A nanobody against a bacterial SH3-like domain

The surface this nanobody covers is made of short strands and their neighboring loops, where a tryptophan lies close to positively charged arginines and to backbone groups free to form hydrogen bonds. It belongs to a 5'-3' exoribonuclease 1 SH3-like domain-containing protein from Actinomycetota. Every structure and every effect on binding described here comes from a computer prediction, not from measurement.

The target sequence: MTEHVDKELNVRDRVINLVDLPGVPAGTAGRVILKNGFDWIRYRVLFDTGAVNGTDVGSLNRAQLTLVNKKGLPV

The starting nanobody: QVQLVESGGGSVQAGGSLRLSCAASGQTSNIDELGWFRQAPGKEREGVAALSTSGVNTYYADSVKGRFTVSLDNAKNTVYLQMNSLKPEDTALYYCAAFQPVPGGGYVYYEYEYWGQGTQVTVSA

The two are predicted to dock like this:
Amino acid sequence: MTEHVDKELNVRDRVINLVDLPGVPAGTAGRVILKNGFDWIRYRVLFDTGAVNGTDVGSLNRAQLTLVNKKGLPV
Amino acid sequence: QVQLVESGGGSVQAGGSLRLSCAASGQTSNIDELGWFRQAPGKEREGVAALSTSGVNTYYADSVKGRFTVSLDNAKNTVYLQMNSLKPEDTALYYCAAFQPVPGGGYVYYEYEYWGQGTQVTVSA
């Protein structure tokens, strides 16, 4: 249900992307490394894509991510 | 070291259109977001529109949705704001701004780091 107000994420939170992103297929695990904005909260996530240093993508909104636990399951 | 130069401001009657441009120069390779903000006399500065340089998202203030369009020409490092159906309440000094994440940066709630001098938009009834 998309009308639920999702809890804000924090730096170091574990997430999975819900949509394809540049170089990151939907369902890829990552960690929030930056949170910015005042009116529009945006996130930068370092995704575990298998690249040597991972793949980071900035300017993501809350709806593109789901918070997961250590086992990768939604919380 | 990012410099931002706005242009395209001016006076127009209500219902008219203007297109603002913002050219970015300097160390632009790490710019993550470019955006437009505005401030009318006696009011707080507010976000108008922003986009990610990777193309993943755009953002608009509710008051401008459907009337304003933000776009980016990556080859020219230039962001545009197409403003249609202008209203007197759109009268403000419009600023271009850039966000460039820094190495070792952490949790940040702050606004954009780099700002232009602004370009005036005046909409008469």

Residues are numbered sequentially along each chain, without an antibody numbering scheme. At the outset, the binder's CDR1 forms salt bridges from Asp32 to target Arg44 and from Glu33 to target Arg42. CDR2 lies against target Pro22, Trp40 and Ser59, and CDR3 reaches target Leu34, Lys35 and Asn36. Each candidate is made from the baseline, the best design so far, and compared with it.

The first candidate is V56G+G106Y+Y109E. In the binder, Val56 rests against target Pro22, Gly106 grazes target Val11, and Tyr109 hydrogen-bonds to target Glu8 while lying on Ile41. The predicted verdict is a loss, and the model cannot place the binder with confidence. A glutamate at 109 might be repelled by target Glu8, but the three edits cannot be separated here.

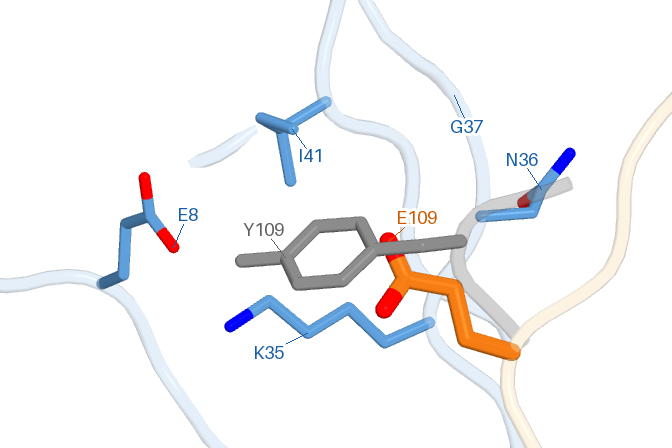
Y109E, laid onto the earlier pose near target Glu8 and Ile41, with the old side chain in gray, the new one in orange and target residues in blue. In every panel, a dashed line is a polar contact in that particular model; only those that persist from model to model count as bonds in the text.

V56G alone removes the CDR2 side chain that meets target Pro22. Predicted affinity falls, again without a reliable pose. Valine and proline make a small nonpolar contact, and the starting interface may have too little support elsewhere to spare it.

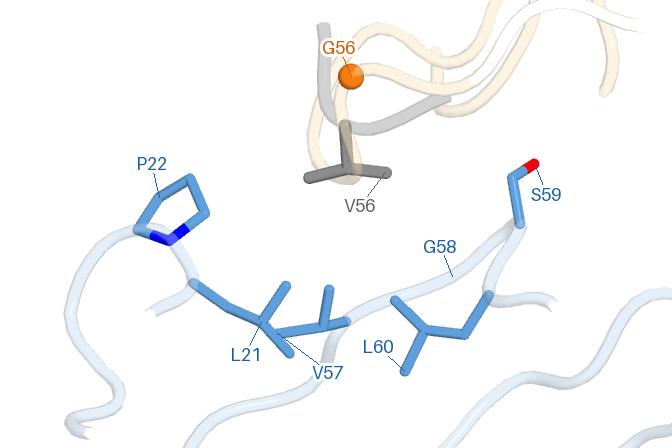
V56G beside target Leu21, Pro22 and Val57.

S54T adds a methyl group to binder Ser54, which has no regular partner on the target. Set against the baseline, its modelled binding is indistinguishable. Threonine finds no partner either, so the extra carbon seems to go unused.

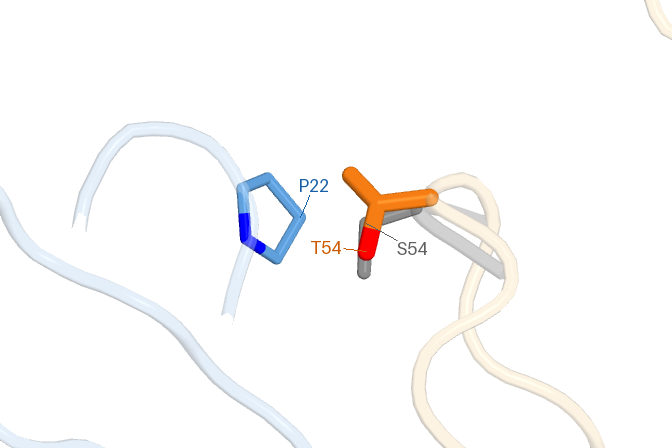
S54T with target Pro22.

Y107F takes the hydroxyl from binder Tyr107, a CDR3 residue lying against target Lys35. This leaves the predicted hold much as it was. The pose shifts: the phenylalanine meets target Arg12, Arg31 and Ile33, binder Tyr109 reaches target Ile33, and binder Glu111 hydrogen-bonds to target Asn36. One set of contacts apparently replaces another of similar worth, and the starting design remains the baseline.

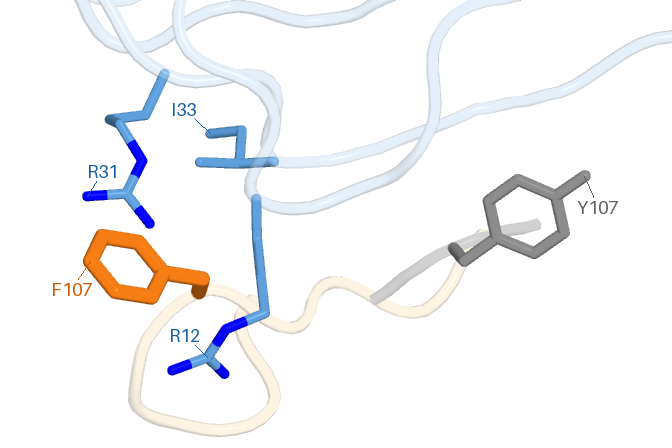
Y107F near target Arg12, Arg31 and Ile33, with the old binder laid onto the new pose.

Y59L replaces binder Tyr59, whose ring lies on target Trp40 and Arg42 and which hydrogen-bonds to the backbone of target Ser59. The prediction is a large gain, and this becomes the baseline. Leucine fits against target Trp40, Arg42, Ser59 and Asn61, and the binder settles into a different pose. Its framework Phe37 now meets target Trp40, and its Glu33 hydrogen-bonds to target Asn36. There are costs: binder Glu33 no longer packs against target Ser59, binder Asn57 loses its bonds to target Asn61 and Gln64, and binder Glu44 approaches the like-charged target Asp39. The likely lesson is that a shorter nonpolar side chain lets the binder sit better around the tryptophan.

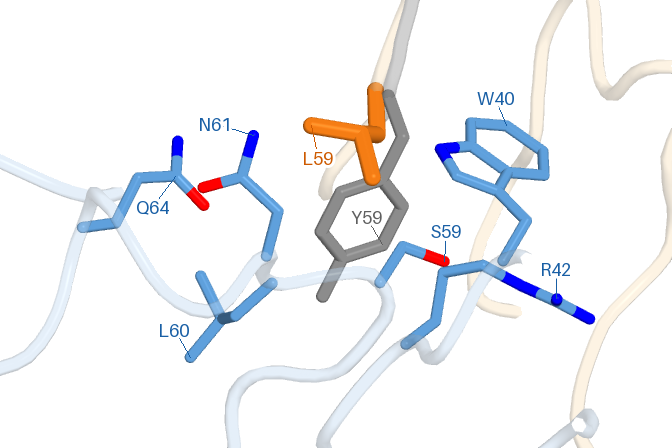
Y59L among target Trp40, Arg42, Ser59 and Asn61, with the old binder laid onto the new pose.

S54R lengthens binder Ser54, which in this pose just brushes target Arg44 and Asp56. Predicted affinity stays level, and the edit is not kept. The arginine forms a salt bridge with target Asp56 but also comes near the positive Arg44, so attraction and repulsion may cancel.

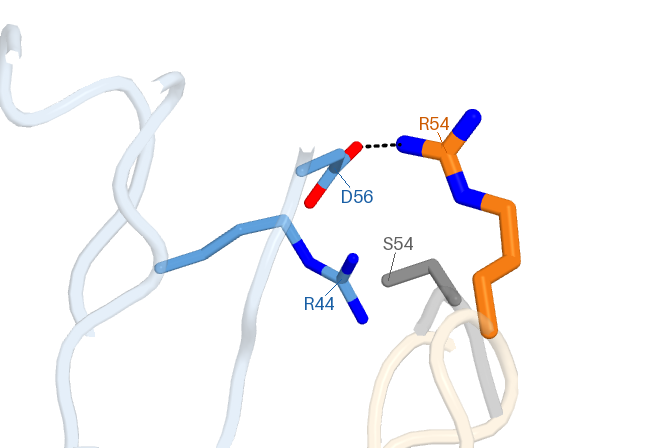
S54R with target Arg44 and Asp56.

S52D+S54R pairs that edit with a change to binder Ser52, which lies on target Gly58 and has a backbone hydrogen bond to target Ser59. Modelled binding proves superior, and both edits enter the baseline. Asp52 keeps those contacts and adds a salt bridge to target Arg44 and a hydrogen bond to the Gly58 backbone. Binder Arg54 still bridges to target Asp56, and both it and binder Asp32 now lie against target Arg44, Asp32 adding a backbone hydrogen bond. Since S54R alone makes no difference, the aspartate appears to tip the balance, perhaps partly by offsetting the repulsion between the arginines. It is not tested without Arg54.

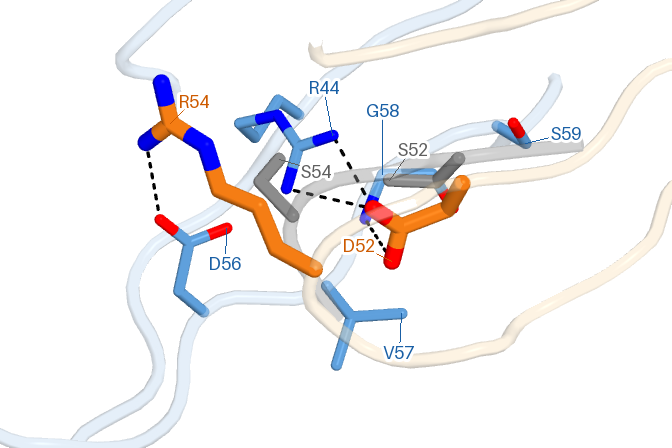
S52D+S54R facing target Arg44, Asp56, Gly58 and Ser59.

D52G+N57S strips the side chain from binder Asp52, the partner of target Arg44 and Gly58. It also shortens binder Asn57, which touches target Pro22 and Val57 and bonds to the backbone of Gly58 and Ser59. The predicted hold becomes far looser, and no dependable pose emerges. Both residues grip the same stretch of target backbone, which may not tolerate losing them together.

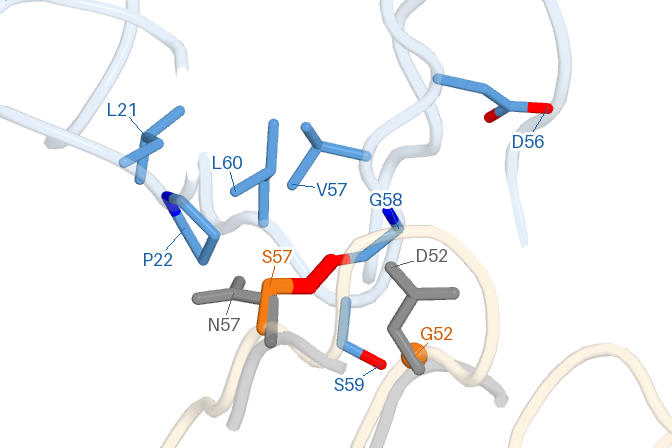
D52G+N57S beside target Pro22, Val57, Gly58 and Ser59.

L59T+G106E changes binder Leu59, seated against target Trp40, Arg42, Ser59 and Asn61, and binder Gly106, which has no lasting contact. The computed verdict is a large loss. Threonine keeps target Trp40 and Ser59 and hydrogen-bonds to Asn61, but no longer reaches Arg42. Binder Glu106 forms a salt bridge with target Arg12, and binder Tyr107 meets target Val11. Poorer nonpolar filling at 59 is a plausible cause, though replacing a flexible glycine could also contribute. New polar contacts do not by themselves ensure a gain.

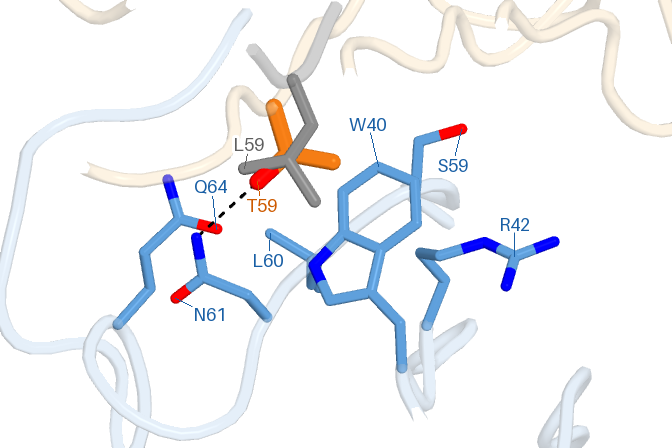
L59T among target Trp40, Arg42, Ser59 and Asn61.

E111D shortens binder Glu111, which makes no steady contact in the baseline. Predicted affinity is on a par with before. The aspartate also stays clear of the target and carries the same charge, so little changes at the interface.

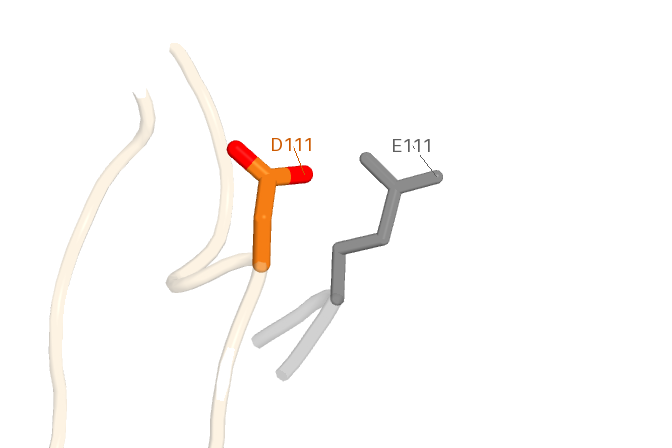
E111D, with no target residue close enough to be drawn.

F99W enlarges the ring of binder Phe99, which leans on target Asn36. Its modelled binding cannot be told from the baseline's. Tryptophan keeps the contact and adds a hydrogen bond to that asparagine, a bond that may be worth little more than the ones to water it replaces. Phenylalanine stays.

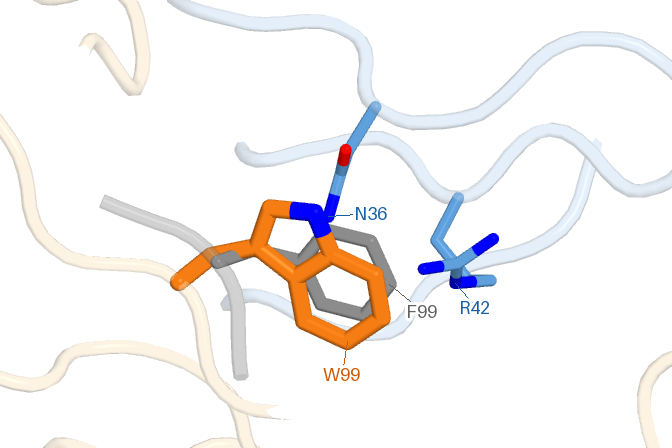
F99W next to target Asn36 and Arg42.

V56G+Y110F+E111D alters binder Val56, now only grazing target Pro22, along with binder Tyr110 and Glu111, neither of which has a steady partner. The predicted hold tightens, and all three edits pass into the baseline. Gly56 and Phe110 make no regular contact, Asp111 lightly touches target Leu34 and Asn36, and binder Tyr107 gains contact with target Val11 and Ile33. These contacts do not clearly explain the gain, which may come from changed loop shape, and no single edit can be credited. V56G, harmful in the starting design, may be acceptable now because the valine has largely left the proline.

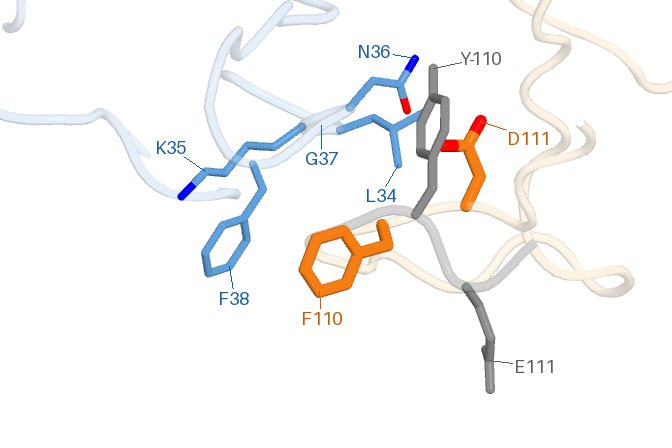
Y110F and E111D near target Leu34, Lys35 and Asn36.

D52G+L59Y+E113N removes the binder aspartate that engages target Arg44 and Gly58, restores tyrosine where binder Leu59 meets target Trp40 and Arg42, and changes binder Glu113, which has no steady contact. The prediction is a heavy loss. Gly52 scarcely reaches target Ser59, while Tyr59 regains its bond to that residue's backbone and the pose shifts. New hydrogen bonds form to target Trp40, Asp56 and Gln64, but binder Phe37 leaves the tryptophan and binder Asp32 loses its packing and backbone bond with target Arg44. Undoing those earlier gains probably outweighs the new bonds.

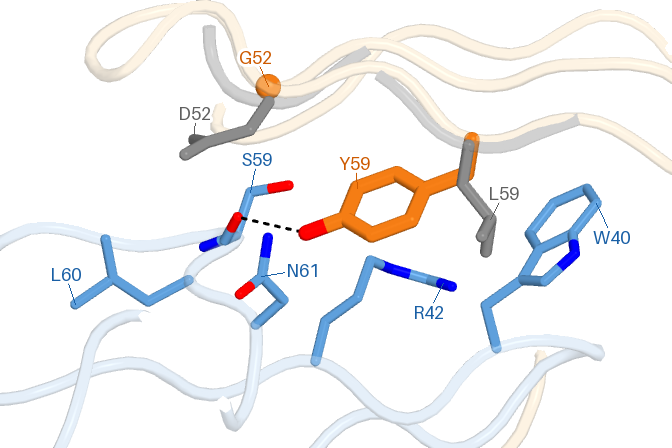
D52G and L59Y near target Trp40, Arg42 and Ser59, with the old binder laid onto the new pose.

D32N+E33I+R54N neutralizes three charged binder residues. Asp32 pairs with target Arg44, Glu33 pairs with target Arg42 and bonds to Asn36 and Ser59, and Arg54 pairs with target Asp56. Predicted affinity drops sharply, and the binder's placement becomes uncertain. None of the replacements can form a salt bridge, which suggests that charge matching matters here without showing which pair matters most.

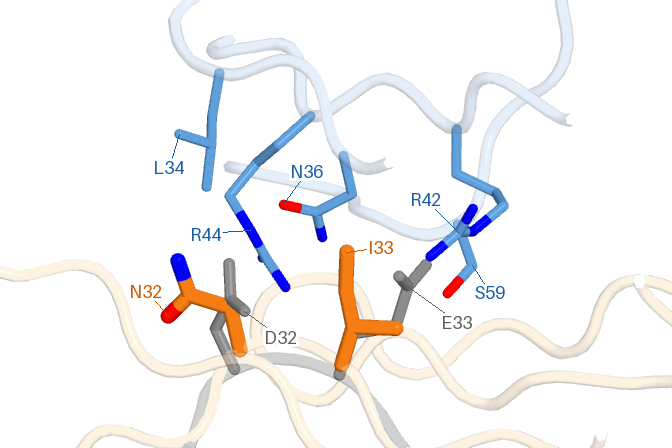
D32N and E33I, laid onto the earlier pose near target Asn36, Arg42 and Arg44.

L59Y alone exchanges the binder leucine lying against target Trp40, Arg42, Ser59 and Asn61. Against the baseline, modelled binding is far inferior, with no trustworthy pose. This isolates position 59 and mirrors the effect of Y59L: the longer, rigid ring probably does not fit the seating that leucine allows.

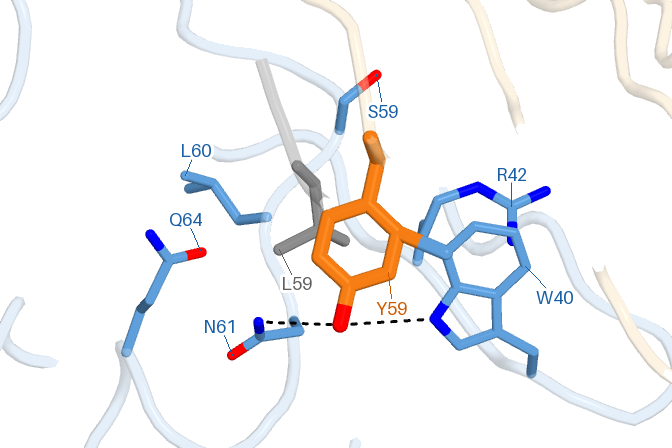
L59Y among target Trp40, Arg42, Ser59 and Asn61.

D32E+D52G+R54N changes the binder residues gathered around target Arg44: Asp32 and Asp52, which form salt bridges to it, and Arg54, which lies against it while pairing with target Asp56. The predicted hold is much weaker, and the model settles on no clear pose. Losing the charges at 52 and 54 is a likely cause. Every candidate carrying D52G fares badly, although that edit always comes with others.

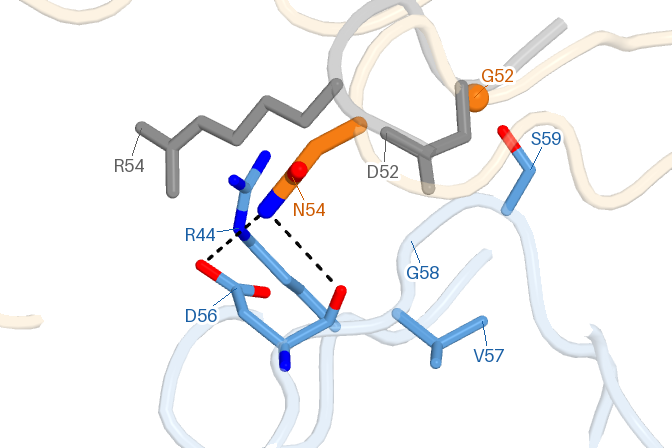
D52G and R54N facing target Arg44, Asp56 and Gly58.

D32E alone lengthens binder Asp32, which engages target Arg44 through a salt bridge, packing and a backbone hydrogen bond. The computed verdict is neutral, and aspartate stays. Glutamate preserves all of these interactions, so either acid seems to serve, and the preceding loss more probably stems from the CDR2 edits.

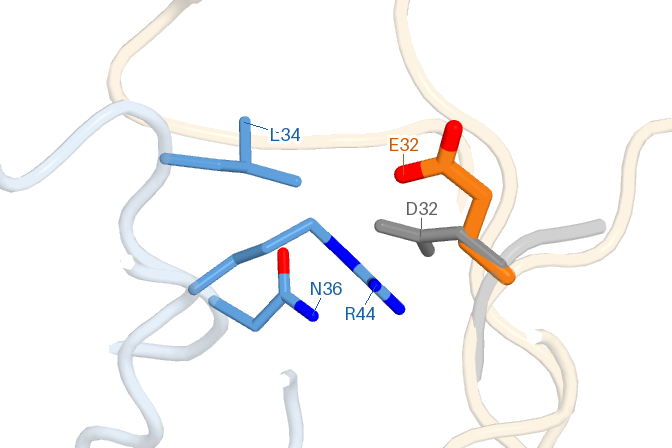
D32E near target Leu34, Asn36 and Arg44.

F110Y returns the hydroxyl to binder Phe110, which has no steady contact with the target. Predicted affinity is essentially unchanged, and the baseline stands. Tyrosine makes no such contact either, so Y110F appears unnecessary for the earlier gain it accompanied.

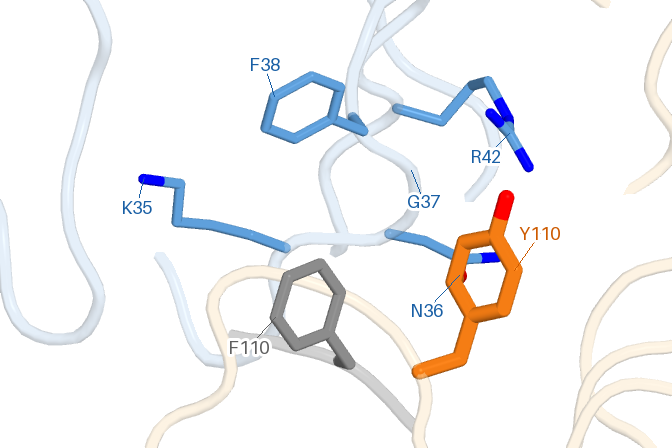
F110Y near target Lys35, Asn36 and Phe38.

The best design overall carries S52D+S54R+V56G+Y59L+Y110F+E111D. It is predicted to bind far better than the starting nanobody, and its interface is modelled with confidence.

Its sequence: QVQLVESGGGSVQAGGSLRLSCAASGQTSNIDELGWFRQAPGKEREGVAALDTRGGNTLYADSVKGRFTVSLDNAKNTVYLQMNSLKPEDTALYYCAAFQPVPGGGYVYFDYEYWGQGTQVTVSA

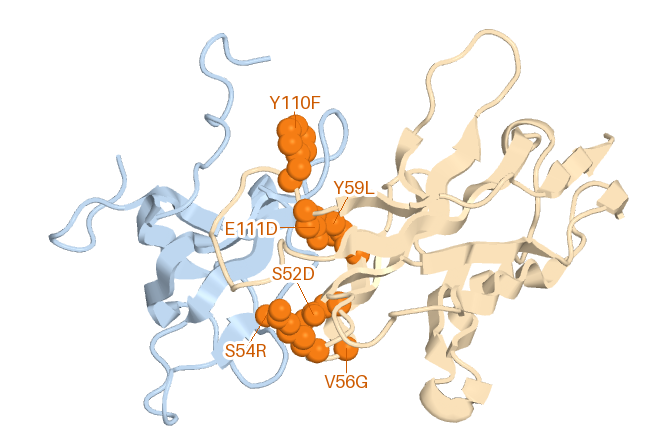
The final complex, with the target in pale blue, the binder in pale orange and the side chains that differ from the start as orange spheres.

The predictions favor a binder that fits closely around target Trp40 and answers the nearby arginines with acids. The clearest preference is leucine at binder position 59, with Phe37 and Ala50 also against the tryptophan. Tyrosine at 59 is disfavored, and threonine looks unpromising, though it is tested only with another edit. Target Arg44 is served by aspartate at binder 52 and either acid at 32, and target Arg42 by binder Glu33. Binder Arg54 reaches target Asp56 but shows a benefit only in company with Asp52, while binder Asn57 joins Asp52 in bonding to the backbone around target Gly58. CDR3 adds aromatic contacts from positions 99, 107 and 109, and the conservative single edits tried in that loop change little. The changes to avoid are those that strip several charged or backbone-binding side chains from CDR1 and CDR2, or that give up the fit at position 59 for an extra hydrogen bond.